# Side-chain replacements in a minibinder against a peptidase M15A domain protein

The target was a peptidase M15A C-terminal domain-containing protein from Candidatus Methylumidiphilus alinenensis, possibly a single domain of it. Its site combined hydrophobic helix surfaces with neighbouring loops and several arginines.

Target sequence: MNRRVFLQCVAAGAAACALDWPGPAVAGNPPPRALWLLRGKEWGLLDIEAERDYRTACWLLRDTLKGQTAQASLRLLQTAAWMQAFLALYQVHRPFVVHSGFRTRFTNELAGGAKASLHMLDPQGFFHAMDIHMDGISPEYLGRLAALARQGGVGFYTDRKNGFVHIDDGRVRYWRG

Starting 63-residue minibinder: SLLNWLLKNVEDPDEMADIMQTYLELQIELAKSMGNKEKEKEVKAKLKQVKKAYKAFKKMRKQ

The predicted pose of the binder on its target:
């Protein structure tokens, strides 16, 4: 197996098993549950698997232009929680500042979003994307961190003053906006 | 651990190498931002080792 040969080559003195890694959600490993979201003056430090806190996450991620709340994909929230758990291992404890979450068709068209945007609802009534930044951590860093999760798409909107990263739980893919 | 996760979830050794290198680069950047020079040096050594191992692996695959 070619990957076993590669790992054997790395094993010379490296304590690779000592690398801290919270792990994305997989069978047999409980995923990180804590998610700290900030939007304007509203915020929550949330257990995304507790019903009340899940509803608060959906509220914070609502379409604020139309005043409409919808259900977030749990996989999306787990990816965001994983990113914060990763940073917390290294003593970074800060909220994601939400730029966008759920978009109605109206809001998506106004934002110039794709017709099949994962910010809009799927046929089961869930949205699958959020646009975020974290103060003190570059959006470029956040995008590279999200890419490590391999849980979906990552959009780098980082070459601007108010930069952010798009994360979703669709196909693994990367782009710059 | 990262190695255990990679063994369970990633088939492509080129992808494994990319994930390992990206992880270590992110750790270096974080250590720098926090002023932790000891951690920065430690992670840089691990990154160098991974790059060397991947280069050797690619050479072996080519035969």
């Amino acid at each position: 197996m070619n990957r076993r040969v590669f790992l054997q080559c790395v094993a010379a003195g490296a304590a690779a098993c000592a690398l801290d890694w919270p792990g994305p959600a997989v069978a047999g490993n409980p995923p990180p549950r804590a998610l700290w979201l900030l939007r304007g003056k509203e915020w929550g430090l949330l257990d995304i698997e507790a019903e009340r806190d899940y509803r608060t996450a959906c509220w914070l991620l609502r379409d604020t232009l139309k005043g409409q709340t919808a259900q977030a994909s749990l996989r999306l929230l787990q990816t965001a929680a994983w990113m914060q758990a990763f940073l917390a291992l290294y003593q970074v404890h800060r909220p994601f500042v939400v730029h966008s979450g759920f978009r109605t068709r109206f809001t998506n068209e106004l934002a110039g979003g794709a017709k099949a945007s994962l910010h809009m609802l799927d046929p089961q009534g869930f949205f699958h994307a959020m646009d975020i930044h974290m103060d003190g951590i570059s959006p470029e860093y956040l995008g590279r961190l999200a890419a490590l999760a391999r849980q979906g798409g990552v959009g780098f909107y980082t070459d601007r003053k108010n930069g952010f990263v798009h994360i979703d739980d669709g196909r693994v893919r990367y782009w710059r906006g | 651990s990262l190695l255990n996760w990679l063994l369970k979830n990633v088939e492509d050794p080129d992808e494994m190498a990319d994930i390992m290198q990206t992880y270590l680069e992110l750790q270096i950047e974080l250590a720098k931002s926090m002023g932790n020079k000891e951690k920065e040096k430690e992670v840089k050594a691990k990154l160098k080792q991974v790059k060397k191992a991947y280069k050797a692996f690619k050479k072996m695959r080519k035969q």

The binder's second helix supplied most of the starting interface, meeting target F6, W21, F86, Y90, Y141 and L148, while its first and third helices met the target's N-terminal region. All structures and binding changes described here were predicted by computation, not observed experimentally. Each design was made from the running best, initially the starting sequence.

## Design 1: L26→Y

Binder L26, in the second helix, lay against target Y141, R144 and L145, with a backbone hydrogen bond to Y141. Its replacement by tyrosine was classified by prediction as strongly affinity-reducing and was discarded. The variant could not be placed reliably on the target; the rigid ring may have been too large for the space leucine filled.

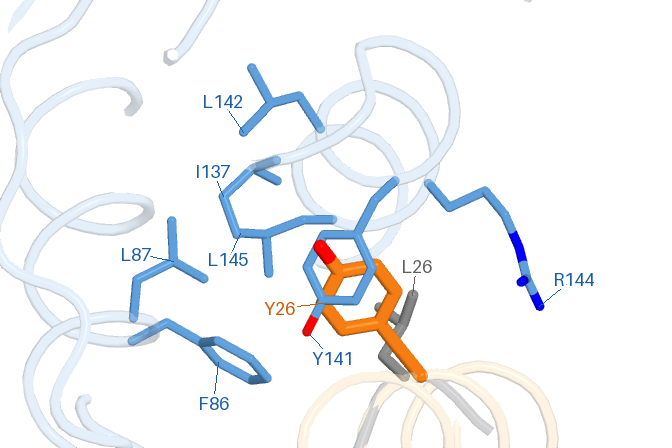
L26→Y laid onto the earlier pose near target Y141, R144 and L145, with the old side chain gray, the new one orange and target residues blue. In every panel, a dashed line is a polar contact in that particular model; the text follows the consensus of the predictions, so the two can differ.

## Design 2: L30→N

One helical turn along, binder L30 rested on target L87 and Y90. The L30→N variant was predicted to perform worse than the running best and was not kept. Its pose was uncertain, but a polar amide probably made a poor partner for this hydrophobic patch.

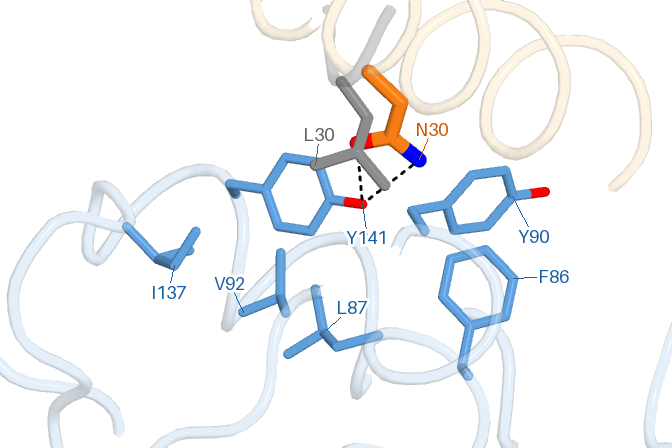
L30→N beside target F86, L87 and Y90.

## Design 3: L26→F

Phenylalanine replaced binder L26, the neighbour of target Y141, R144 and L145. The computed affinity trailed far behind that of the running best, so leucine stayed. No dependable pose emerged. Because phenylalanine lacks tyrosine's hydroxyl, their shared ring was the likelier problem, and hydrophobicity alone seemed insufficient.

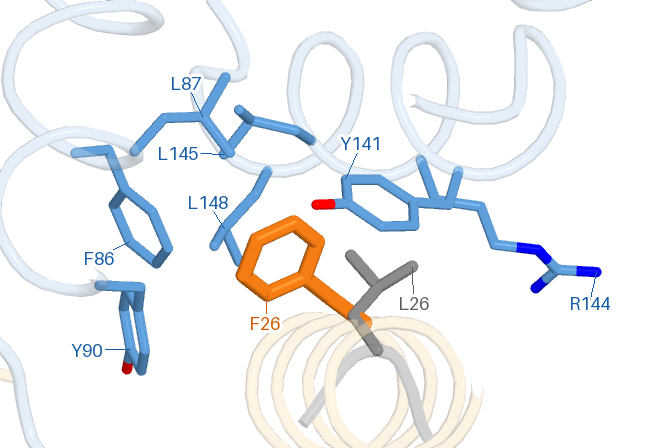
L26→F among target F86, Y141 and L145.

## Design 4: Y23→D

Binder Y23 contacted target L19, W21, F86 and L148, and hydrogen-bonded to Y90 and the backbone of D20. The Y23→D variant showed reduced predicted binding and was dropped. Its contacts could not be assigned, but a short, charged aspartate presumably could not cover the nonpolar surface spanned by the ring.

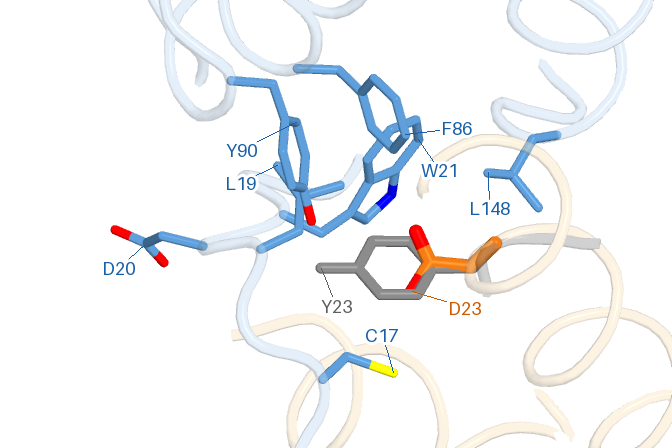
Y23→D among target L19, W21, F86 and Y90.

## Design 5: E25→Y/A53→I

Binder E25 formed a salt bridge with target R144, and binder A53, in the third helix, touched target C9 and V10. The pair was classified as affinity-reducing in the prediction and was set aside. The binding arrangement was unresolved. Loss of the salt bridge or crowding by isoleucine could have been responsible.

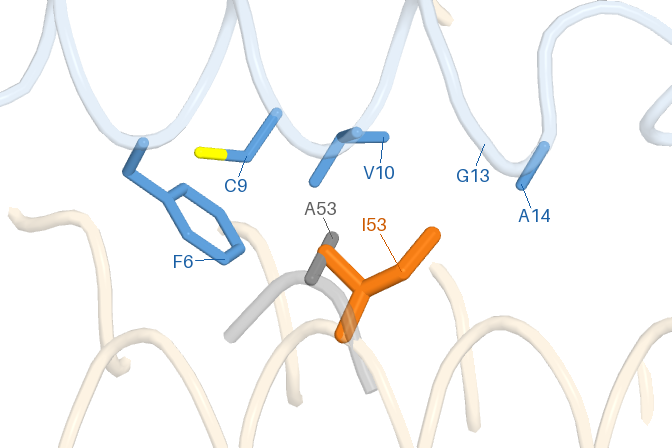
A53→I near target F6, C9 and V10.

## Design 6: L26→D

Aspartate replaced binder L26 next to target Y141, R144 and L145. Against the target, this variant was predicted to perform far worse than the running best, which stood. No reliable pose was obtained. Burying a carboxylate was probably costly despite the nearby arginine; with the aromatic results, this suggested a need for both moderate size and nonpolar character.

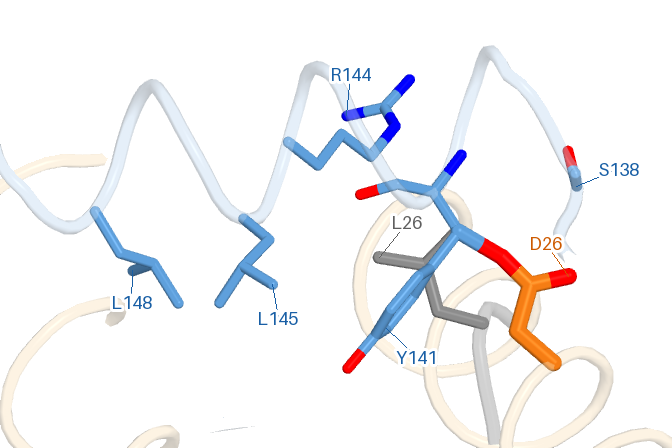
L26→D beside target Y141, R144 and L145.

## Design 7: V43→A

Binder V43, in the third helix, had no consistent contact with the target. The predicted affinity conferred by V43→A far exceeded that of the running best, and the variant took its place.

A43 only grazed target Y90. Elsewhere, binder Y23, Q27 and A31 gained packing against target D20, F86 and Y90, respectively, while losses included the hydrogen bond from binder Y23 to target Y90. The smaller side chain may have acted indirectly, letting the second helix settle against the target.

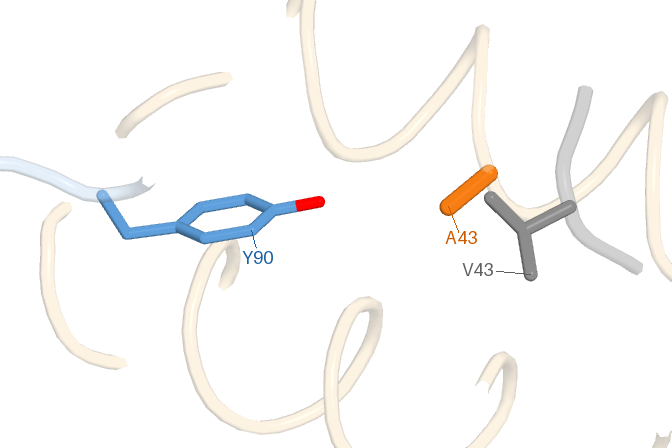
V43→A near target Y90.

## Design 8: E29→S

Binder E29 was paired with target R144 in a salt bridge. The E29→S variant showed greatly reduced binding in the model and was not retained. Serine touched target Y141 instead. Although some contacts formed elsewhere, binder L26 and Q27 lost target F86, and binder A31 lost target Y90. The charge pair probably helped seat this end of the helix.

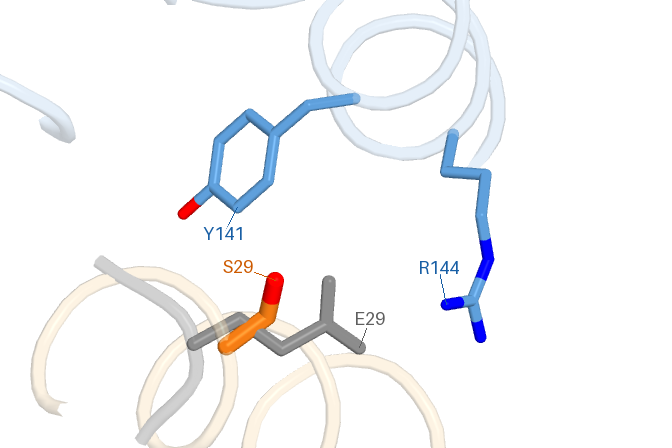
E29→S beside target Y141 and R144.

## Design 9: L6→F/E15→F

Binder L6 brushed target R3, and binder E15 made a salt bridge with target R150. The predicted classification was affinity-reducing, and neither replacement was kept. Binder F6 found no stable partner, F15 lay against target R150, and binder I19 gained contact with target W21. Packing may have been a poor exchange for the charge pair, although neither replacement was tested alone.

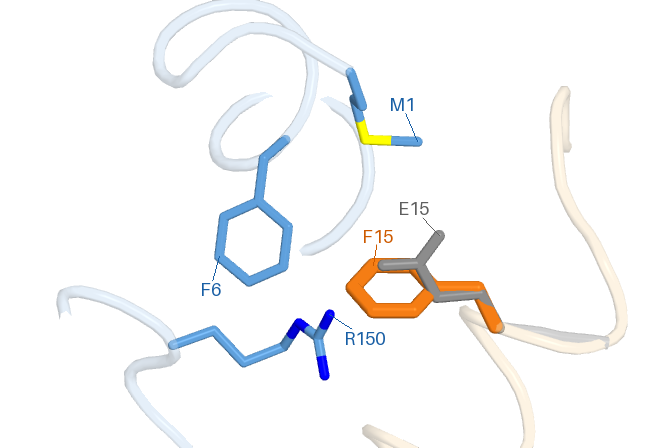
E15→F near target M1, F6 and R150, with the old binder laid onto the new pose.

## Design 10: L2→F/A43→E

Binder L2 rested on target W21, while binder A43 lay at the edge of target Y90. The double variant was predicted to perform worse than the running best and was discarded.

Binder F2 reached target L19 and W21, but E43 had no lasting contact. Binder L26, Q27 and A31 lost their packing on the target F86/Y90 patch. This partly reversed the changes seen with V43→A, consistent with a preference for a small residue at position 43, though L2→F may also have contributed.

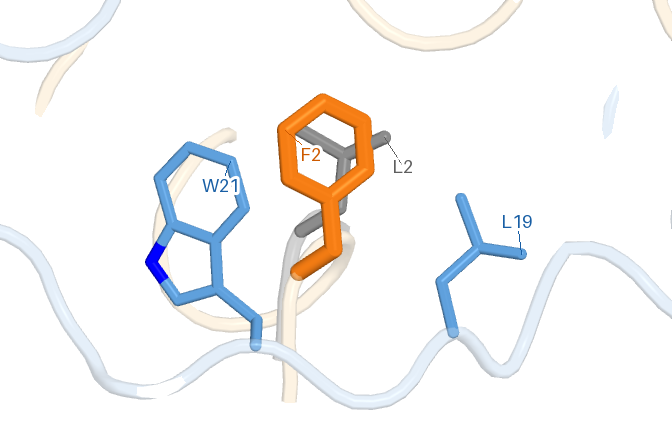
L2→F beside target L19 and W21.

## Design 11: R61→Y

Near the binder's C-terminus, R61 lightly touched target M1. The computed affinity conferred by R61→Y roughly equalled that of the running best, and arginine was retained. Y61 lay against target V5, and binder I19 gained target W21. These extra contacts apparently mattered little.

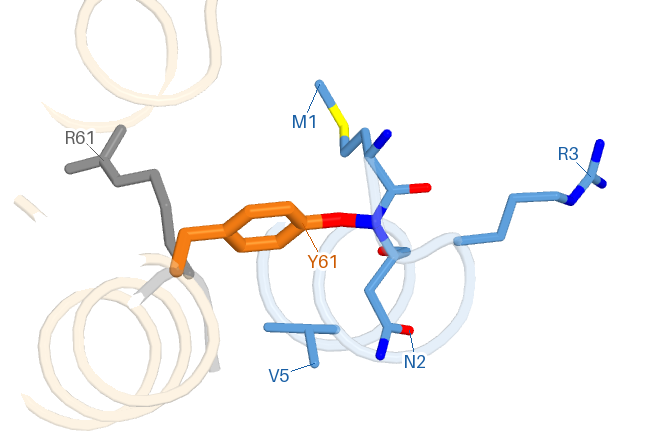
R61→Y near target M1 and V5.

## Design 12: K46→Q/A53→D

Binder K46 lay along target C17, A18 and L19, hydrogen-bonding to the A18 backbone, while binder A53 touched target V10. The K46→Q/A53→D variant showed greatly improved predicted binding and became the running best.

Q46 kept target L19, D53 kept target V10, and the binder shifted. Binder L2 left target W21 for W82 and A85, adding a backbone hydrogen bond to W82, while binder Y23 lost target D20. Contacts at the replaced positions did not explain the gain. It may have come from reseating the first helix, and could not be credited to either replacement alone.

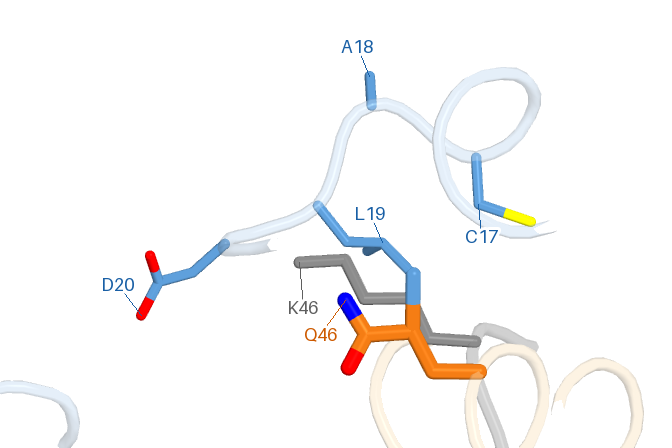
K46→Q beside target C17, A18 and L19.

## Design 13: I19→D/M34→I

Binder I19 contacted target L148 and R150, and binder M34 contacted target V92. The prediction classified this pair as strongly affinity-reducing, and it was dropped.

D19 formed salt bridges with target R3 and R150 and still touched L148, while I34 met target Y90. However, the binder moved, and its L2 lost target W82 and A85. The new charge pairs apparently did not offset this displacement, which either replacement could have caused.

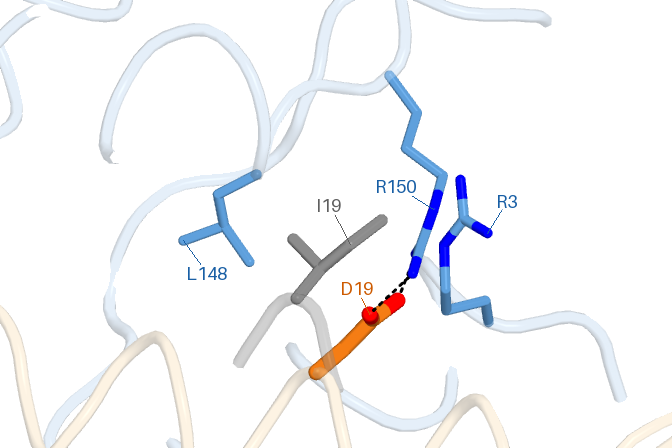
I19→D among target R3, L148 and R150.

## Design 14: L6→I/A31→M

Binder L6 now sat against target W82, L148 and A149, and binder A31 against target Y90. The variant performed far worse than the running best in the computation and was not carried forward.

I6 had no persistent contact, whereas M31 stayed on target Y90. The pose changed, adding some contacts but removing others, including the backbone hydrogen bond from binder L7 to target R3. Isoleucine's branching near the backbone, methionine's bulk, or both may have disturbed the fit.

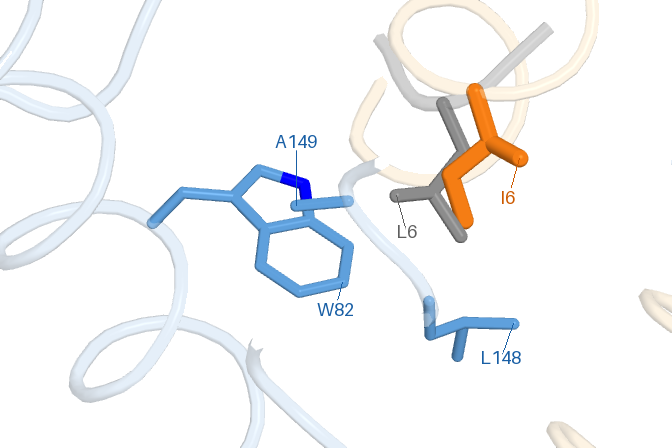
L6→I near target W82, L148 and A149.

## Design 15: M34→V

Binder M34, late in the second helix, touched target V92. The affinity predicted for M34→V exceeded that of the running best, and the replacement was adopted.

V34 rested on target Y90 instead, where a compact hydrophobic group may have fitted better than flexible methionine. Isoleucine had reached the same ring in design 13, hinting that I19→D caused that loss, although isoleucine's extra carbon could not be excluded.

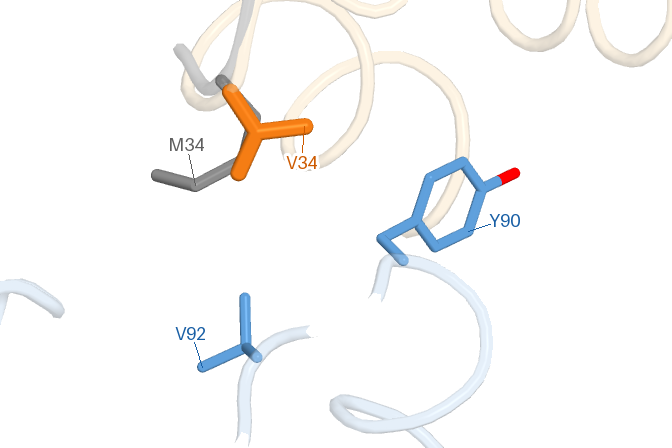
M34→V beside target Y90 and V92.

## Design 16: L30→R

Binder L30 was nestled against target F86, L87 and Y90. The L30→R variant showed sharply reduced predicted binding and was discarded. R30 contacted target Y90 and Y141, and in the shifted pose binder L2 left target W82 and A85 for W21. As with asparagine, a polar group seemed ill suited to this hydrophobic patch.

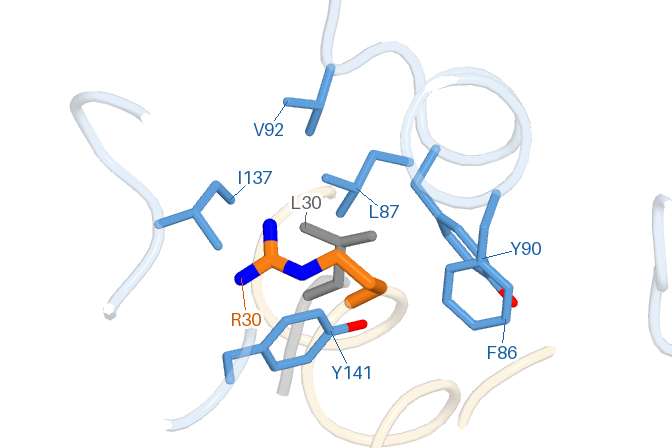
L30→R among target F86, L87, Y90 and Y141.

## M34→V/V43→A/K46→Q/A53→D and the target's preferences

Design 15, carrying these four replacements, was the best overall. It was predicted to bind far better than the starting design, with a confidently modelled interface.

Final sequence: SLLNWLLKNVEDPDEMADIMQTYLELQIELAKSVGNKEKEKEAKAQLKQVKKDYKAFKKMRKQ

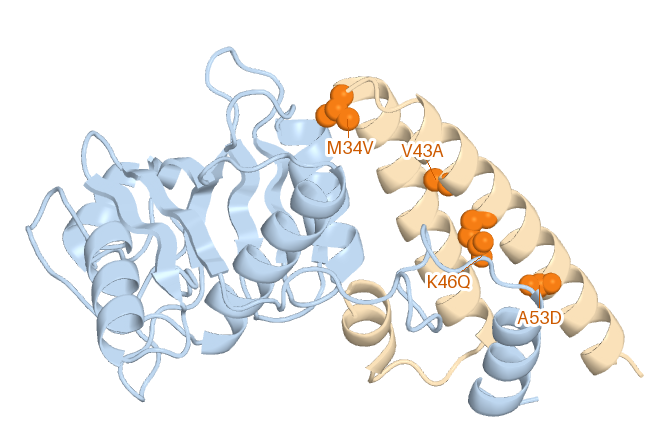
The final complex, with the target pale blue, the binder pale orange and side chains differing from the start as orange spheres.

The predictions favored a hydrophobic face on the binder's second helix: leucine at 26 against target Y141 and L145, leucine at 30 against target F86, L87 and Y90, and tyrosine at 23 against target F86 and L148. Beside this face, they favored glutamate at 29, paired with target R144. Binder M16 and M20 covered target F6 but were never varied; binder L2 and L6 met target W82 and were varied only alongside other replacements.

The predicted gains arose around this core, from compact side chains near target Y90 (binder A43 and V34) and from binder Q46 and D53 together. The predictions disfavored aromatic or acidic residues at binder position 26, polar or charged ones at 30, aspartate at 23 and serine at 29. Added rings or salt bridges did not by themselves ensure better predicted binding, particularly when existing hydrophobic packing was lost.